The target is a lipocalin-like domain-containing protein from Floricoccus: MENFEGSNNWLIGSWYCQEWETSYSFSKNDDEWIMTDEDLGFNKNIIIESEDENQIIFASVKNGTRYIIEKVSNKEMKFQQVAKKGMLGMTNIVTFTKKK

The starting design is a 66-residue minibinder: EEALRKLLEDNLEEIKEEAKSVSQVKRAIEKFLKQWAGPGSIKSVRITVEKGNGYTINVEITFKPQ

Co-folded model of the target and the binder:
Amino acid sequence: MENFEGSNNWLIGSWYCQEWETSYSFSKNDDEWIMTDEDLGFNKNIIIESEDENQIIFASVKNGTRYIIEKVSNKEMKFQQVAKKGMLGMTNIVTFTKKK
Amino acid sequence: EEALRKLLEDNLEEIKEEAKSVSQVKRAIEKFLKQWAGPGSIKSVRITVEKGNGYTINVEITFKPQ
């Protein structure tokens, strides 16, 4: 068992969004979260900015972009990107589904 | 719109750092615009990327009328 189990294990793995034709994966290594763009091979170090039972907000360590994730089920989540504090911009809320 | 261009400019440095080819730079910019502009907001995009001592990137965006 890890230090804190259960609240975020459902997120680990690979996810696909048809609207964006984008695959992201999430992994955790020594308390470091990494979001990977599987299509480009780009990795982003992210940290949890806030979390509760059904929502996680990550922030990109490098540029401050925030990722708002809302759990729908173990295989479906709502996902939105929001610009760093002090900058305007956000994406639509889209649906990611877990890959096999 | 002006917010999208500023946001793209803010993200270009990360793209330049991660990309290993001109093709990856172009693909990353196209993906960024698809995600952040939303469906139907952009009329056309022209992306020019040249590699010399670093990446030279020019992005021309035409937005659809309201």

The site combines target strands and loops, with exposed hydrophobic side chains (W20, F42, M87), acids (E21, D37, D39) and lysines (K44, K62, K84). The binder meets it with two helices. All structures and binding effects here are computed, not measured. Each candidate mutates the running best, initially the starting design, and its mutations carry forward only if it takes over that role.

Binder D10, in helix 1, forms a salt bridge with target K84 and touches M87. Is predicted binding worse or better with D10S? Neither; it is essentially unchanged. Serine keeps the M87 contact without the bridge, suggesting that this charge pair is dispensable.

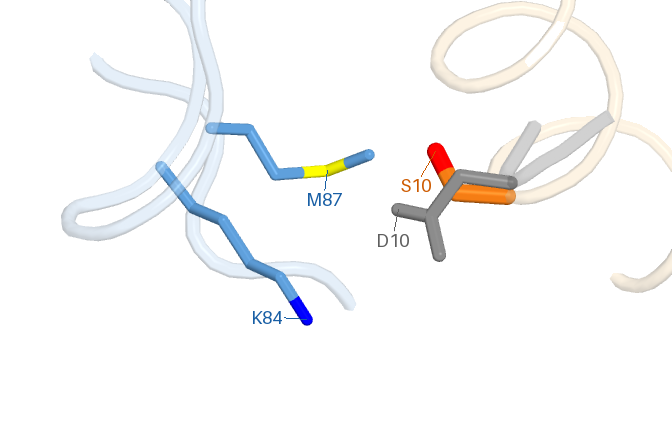
D10S beside target K84 and M87, with the old side chain gray, the new one orange and target residues blue. Here and below, any dashes link polar atoms that lie close in one sampled model; only those that persist from model to model count as bonds in the text.

Next come D10N, N11Q and Q24I. Besides D10's contacts, binder N11 hydrogen-bonds to target N63, and Q24, in helix 2, to the target's L40 backbone. Does this candidate outperform the running best in predicted binding? Yes, and it becomes the running best. N10 touches target K84 and M87, Q11 grazes N63 and T65, and both I24 and binder A19 meet F42. Covering that aromatic ring may outweigh the lost hydrogen bonds, though no mutation can be credited alone.

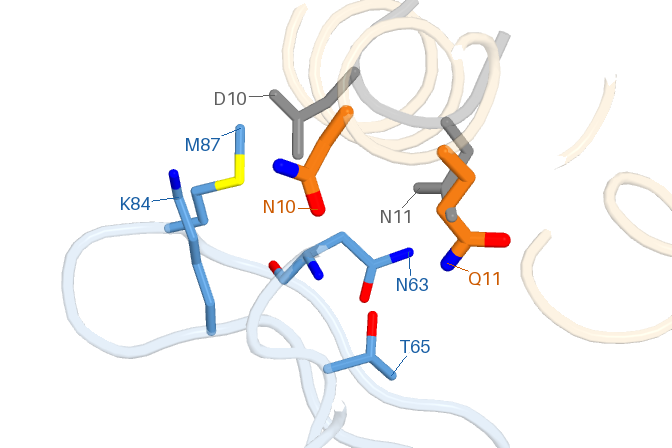
D10N and N11Q with target N63, T65, K84 and M87.

Binder E17, in helix 1, pairs with target K62. Is E17D predicted to disrupt association? No, association is unaffected. The shorter acid apparently still reaches the lysine.

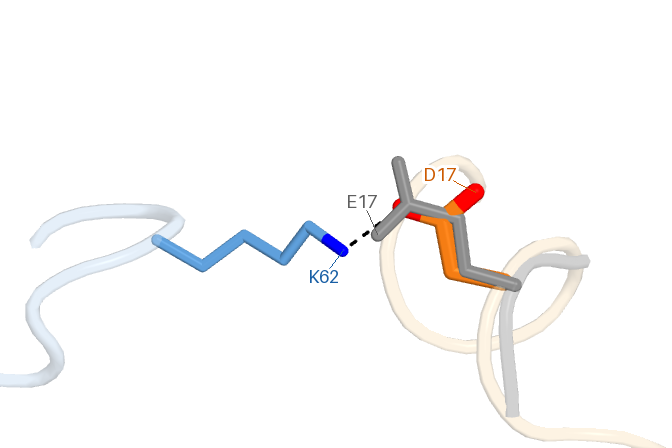
E17D with target K62.

Binder E18, in helix 1, touches target F42 and hydrogen-bonds to the N43 backbone, while binder loop residue I42 has no lasting contact. State whether E18Q with I42V is favourable or unfavourable for predicted binding. Neither; it looks neutral. Q18 keeps both interactions, which seem to need no charge, and V42 stays off the target.

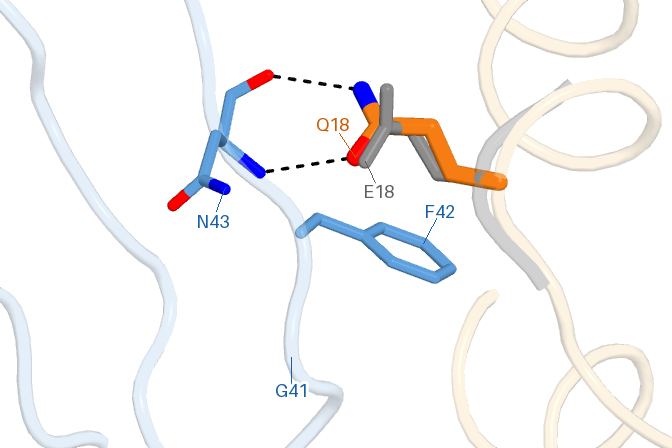
E18Q with target G41, F42 and N43.

Binder L7, in helix 1, rests against target A83. Is predicted binding worse or better with L7V? Better, so L7V carries forward. Valine touches target M87 instead, binder A3 reaches L88, and binder Q11 and Q35 gain hydrogen bonds to T65 and T22. The smaller side chain may let the helix settle against the target's loop.

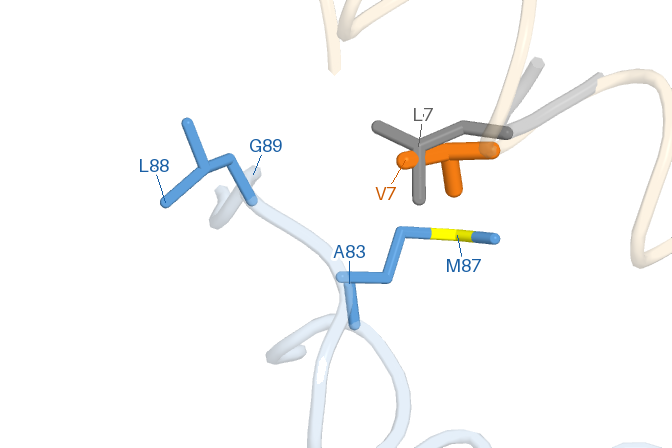
L7V with target A83, M87, L88 and G89.

In the binder's loops, A19 touches target F42 and P39 brushes N92. Is the A19V, P39K candidate expected to outperform the running best? No, it underperforms by far. V19 still meets target F42, K39 finds no steady partner, and binder E18 loses its bond to the N43 backbone. Crowding or the loss of proline's rigidity could be responsible, but the contacts do not settle it.

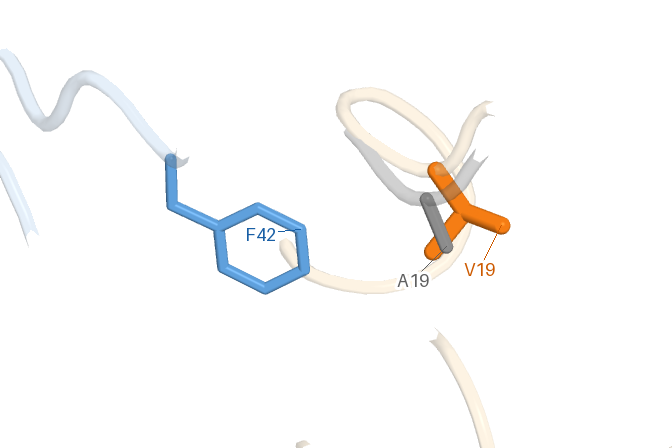
A19V with target F42.

Binder V7 touches target M87, I24 touches F42, and K34, in helix 2, lies against W20 while pairing with E21. Do V7W, I24V and K34L disrupt the modelled association? Yes, severely. W7 spreads over target T65, A83, K84 and M87, V24 keeps F42, and L34 keeps W20 but cannot pair with E21. The lost salt bridge and tryptophan's bulk are both plausible causes.

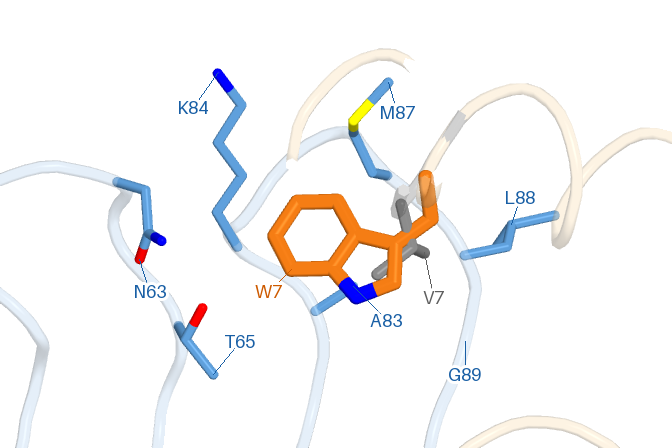
V7W with target N63, T65, A83, K84 and M87 to G89.

Near binder K34 and its target partners W20 and E21, binder W36 nestles among target T65, Q81 to A83 and G89 to T91. Are K34E and W36N favourable or unfavourable for predicted binding? Strongly unfavourable, with no reliable placement of the binder. Glutamate would probably repel target E21, and asparagine would leave much of the tryptophan's space empty.

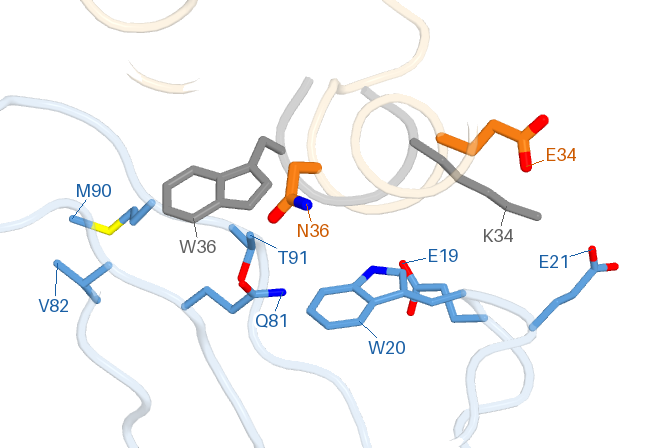
W36N and K34E, overlaid on the earlier design's pose, with target W20, E21, Q81 and M90.

Binder N10 hydrogen-bonds to the target's N63 backbone and touches K84 and M87. Binder E14, in helix 1, touches target K44, while K31, in helix 2, touches T22 and pairs with D37 and D39. Is predicted binding worse or better with N10D, E14R and K31Y? Far worse, and the binder's position becomes uncertain. Tyrosine cannot offset the target's acids and arginine would face a lysine, so either could contribute.

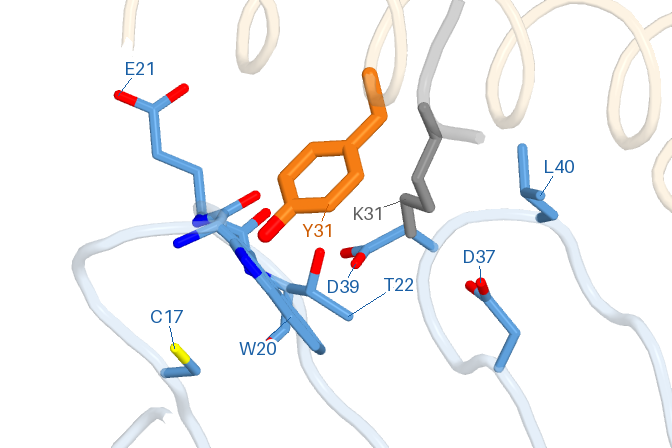
K31Y, overlaid on the earlier design's pose, with target T22, D37 and D39.

Another candidate combines N10D, beside target N63 and K84, with K31E, at the lysine bridging target D37 and D39. Does it outperform the running best in the prediction? No, it falls far short and has no dependable pose. The starting design accommodates D10, so repulsion between E31 and the target's aspartates is the likelier cause.

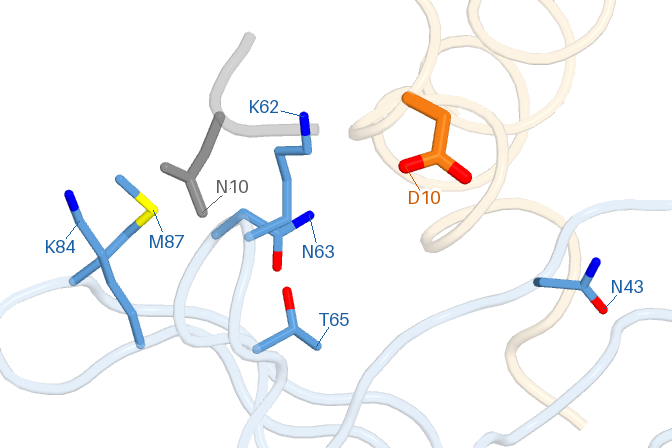
N10D, overlaid on the earlier design's pose, with target N63, K84 and M87.

Binder Q35, in helix 2, leans on target W20 and hydrogen-bonds to T22, Y24 and Q81. Is Q35R, together with N10D beside target N63 and K84, predicted to disrupt association? Yes, plainly. D10 regains the K84 bridge but loses the N63 bond. R35 keeps target W20, T22 and Y24 but loses Q81, while binder K34 slips off W20. Arginine may fit this polar network poorly, though its effect is not isolated.

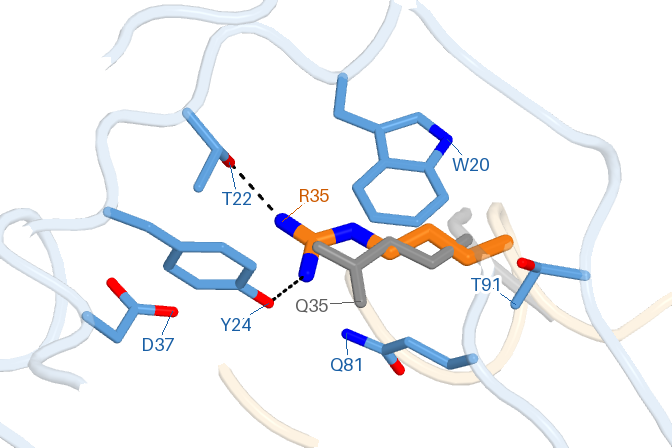
Q35R with target W20, T22, Y24 and Q81.

Binder A3, in helix 1, touches target L88, K31 bridges D37 and D39, and W36 lies between Q81 and T91. State whether A3N, K31H and W36E together are favourable or unfavourable for predicted binding. Very unfavourable; no trustworthy complex emerges. Mostly uncharged histidine is probably a poor substitute for lysine, and glutamate would put a charge where an aromatic ring sat.

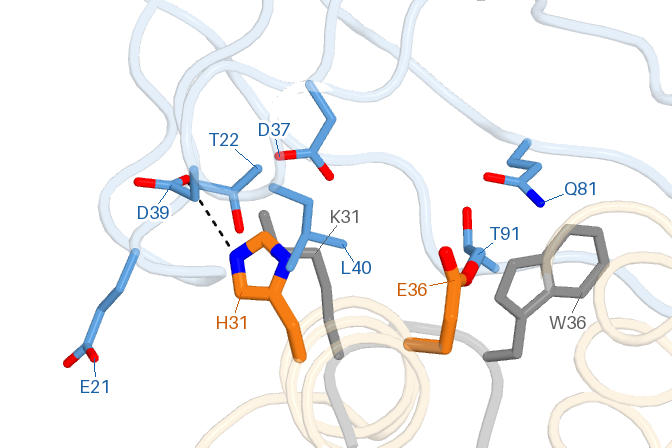
W36E and K31H with target D37, D39, Q81 and T91.

Binder A3 meets target L88, and E18 meets F42 and the N43 backbone. Is predicted binding worse or better with A3L and E18K? About the same. Both new side chains keep those contacts, so position 18 seems to tolerate even a reversed charge.

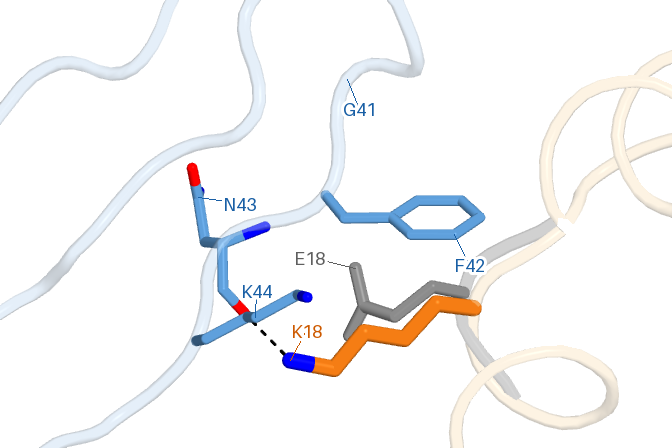
E18K with target G41, F42, N43 and K44.

Neither binder E1, at the chain's tip, nor F32, in helix 2, steadily touches the target. Is the E1N, F32V candidate predicted to outperform the running best? Yes, and both mutations carry forward. Neither new residue contacts the target, and binder V7, Q11 and E14 lose contacts with target M87, T65 and K44. The contacts do not explain the gain, which might arise from packing within the binder.

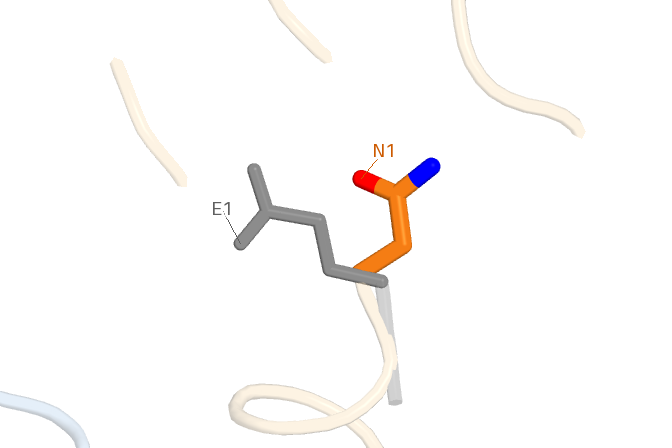
E1N, with no target residue close enough to draw.

Binder E14 now pairs with target K44, and E18 meets F42 and N43. R27, in helix 2, hydrogen-bonds to the target's D39 backbone and touches L40. Do E14D, E18Q and R27M disrupt the computed association? No, it is largely unaffected. D14 keeps the bridge and adds target K62, Q18 keeps its partners, and M27 retains only L40. The arginine's hydrogen bond appears expendable.

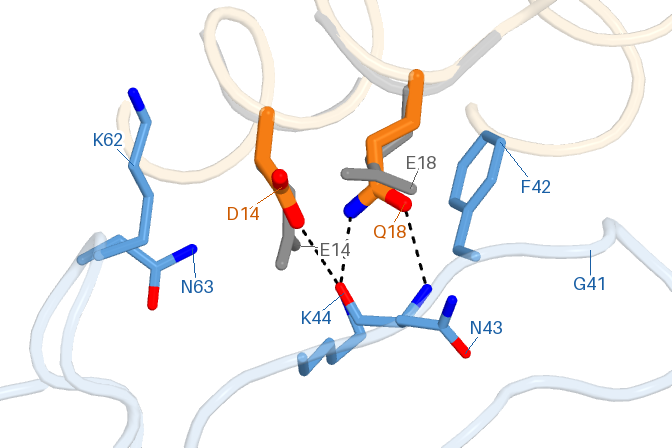
E18Q and E14D with target F42, N43, K44 and K62.

Binder W36 spans target T65, Q81 to A83 and G89 to T91. Is W36Y favourable or unfavourable for predicted binding? Neither; it looks neutral. Tyrosine gives up target T65, V82 and A83 but keeps the rest and hydrogen-bonds to Q81, which may compensate for its smaller ring.

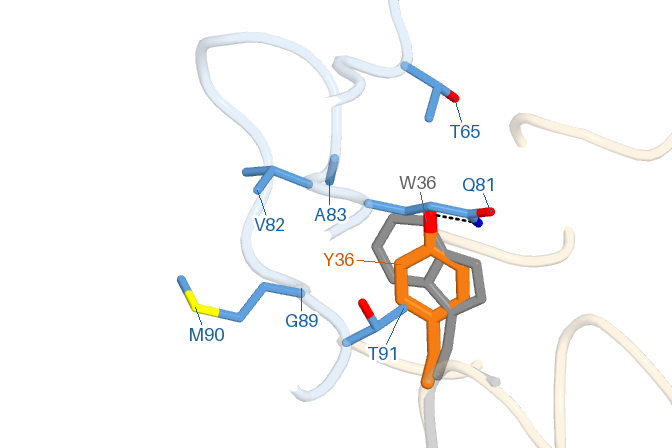
W36Y with target T65, Q81 to A83 and G89 to T91.

Binder E17 pairs with target K62, while I57, in the binder's second strand, has no regular partner on the target. Is predicted binding worse or better with E17D and I57V? Essentially unchanged, probably because the bridge survives and V57 stays outside the interface.

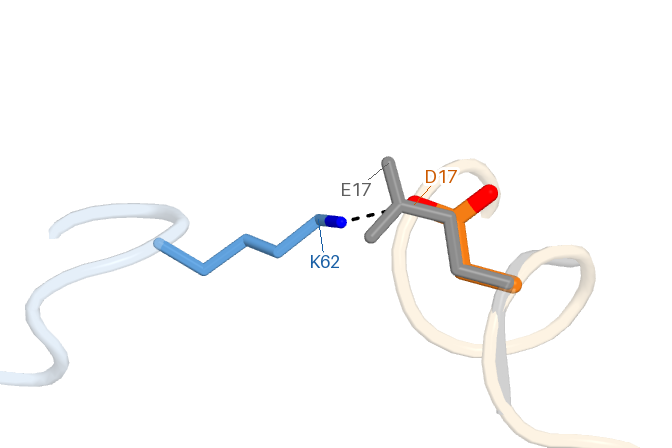
E17D with target K62.

Binder E13, in helix 1, skims target K62. Both E18 and helix 2's A28 touch target F42, with E18 also bonding to N43. Is the E13Q, E18Y, A28V candidate expected to outperform the running best? No, it underperforms. Q13 loses contact, Y18 keeps F42 but bonds to K62 instead of N43, and V28 adds L40. Binder A19 leaves target F42 as I15 reaches it, and binder E14 loses its K44 bridge, suggesting that added bulk shifts helix 1.

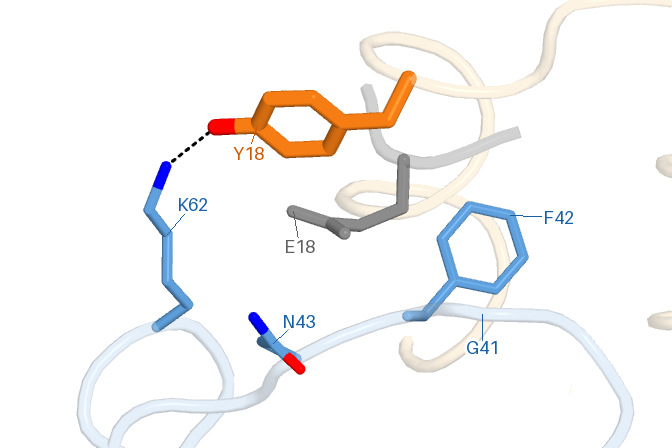
E18Y with target G41, F42, N43 and K62.

Binder E18 meets target F42 and N43, and R27 meets D39 and L40. Are E18Q and R27M predicted to disrupt association? No, it is about the same. Q18 preserves its contacts, and M27 loses the D39 bond but keeps L40, which binder A28 also reaches. Nonpolar contact may be enough here.

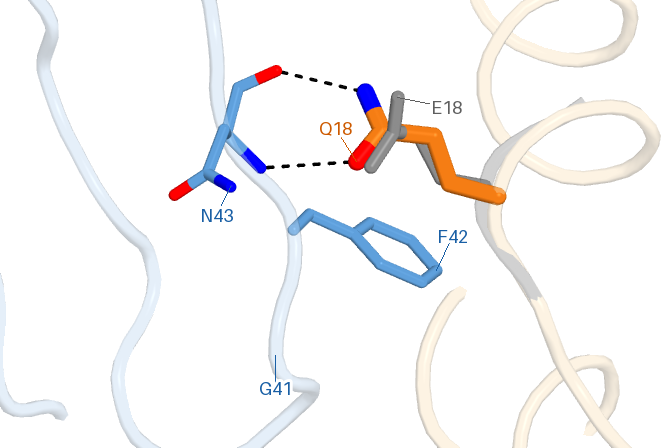
E18Q with target G41, F42 and N43.

The overall best carries E1N, L7V, D10N, N11Q, Q24I and F32V, and is predicted to bind far better than the start, with a confidently modelled interface: NEALRKVLENQLEEIKEEAKSVSIVKRAIEKVLKQWAGPGSIKSVRITVEKGNGYTINVEITFKPQ

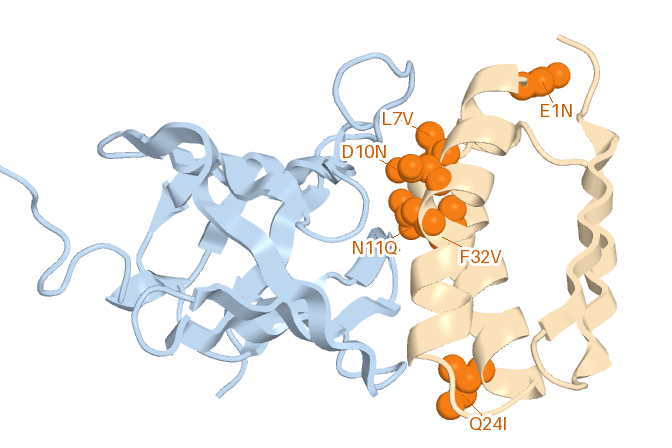
The final complex, with the target pale blue, the binder pale orange and side chains that differ from the start as orange spheres.

For this target, the predictions favour a helix 2 that offers lysine at 31 to target D37 and D39, lysine at 34 to W20 and E21, and glutamine at 35 to T22, Y24 and Q81. Binder position 36 suits an aromatic, either tryptophan or tyrosine. Around target F42, they favour isoleucine at binder position 24 with alanines at 19 and 28. Most of these preferences are inferred from combined mutations.

On helix 1, valine is predicted to beat leucine at 7, and either acid serves at 14 and 17, opposite target K44 and K62. Binder position 10 needs no charge, 18 accepts glutamate, glutamine or lysine, and 27 accepts methionine. The predictions argue against removing the positive charges at 31 and 34 or putting small polar or acidic residues at 36, and more tentatively against arginine at 35 and extra bulk at 7 or around target F42.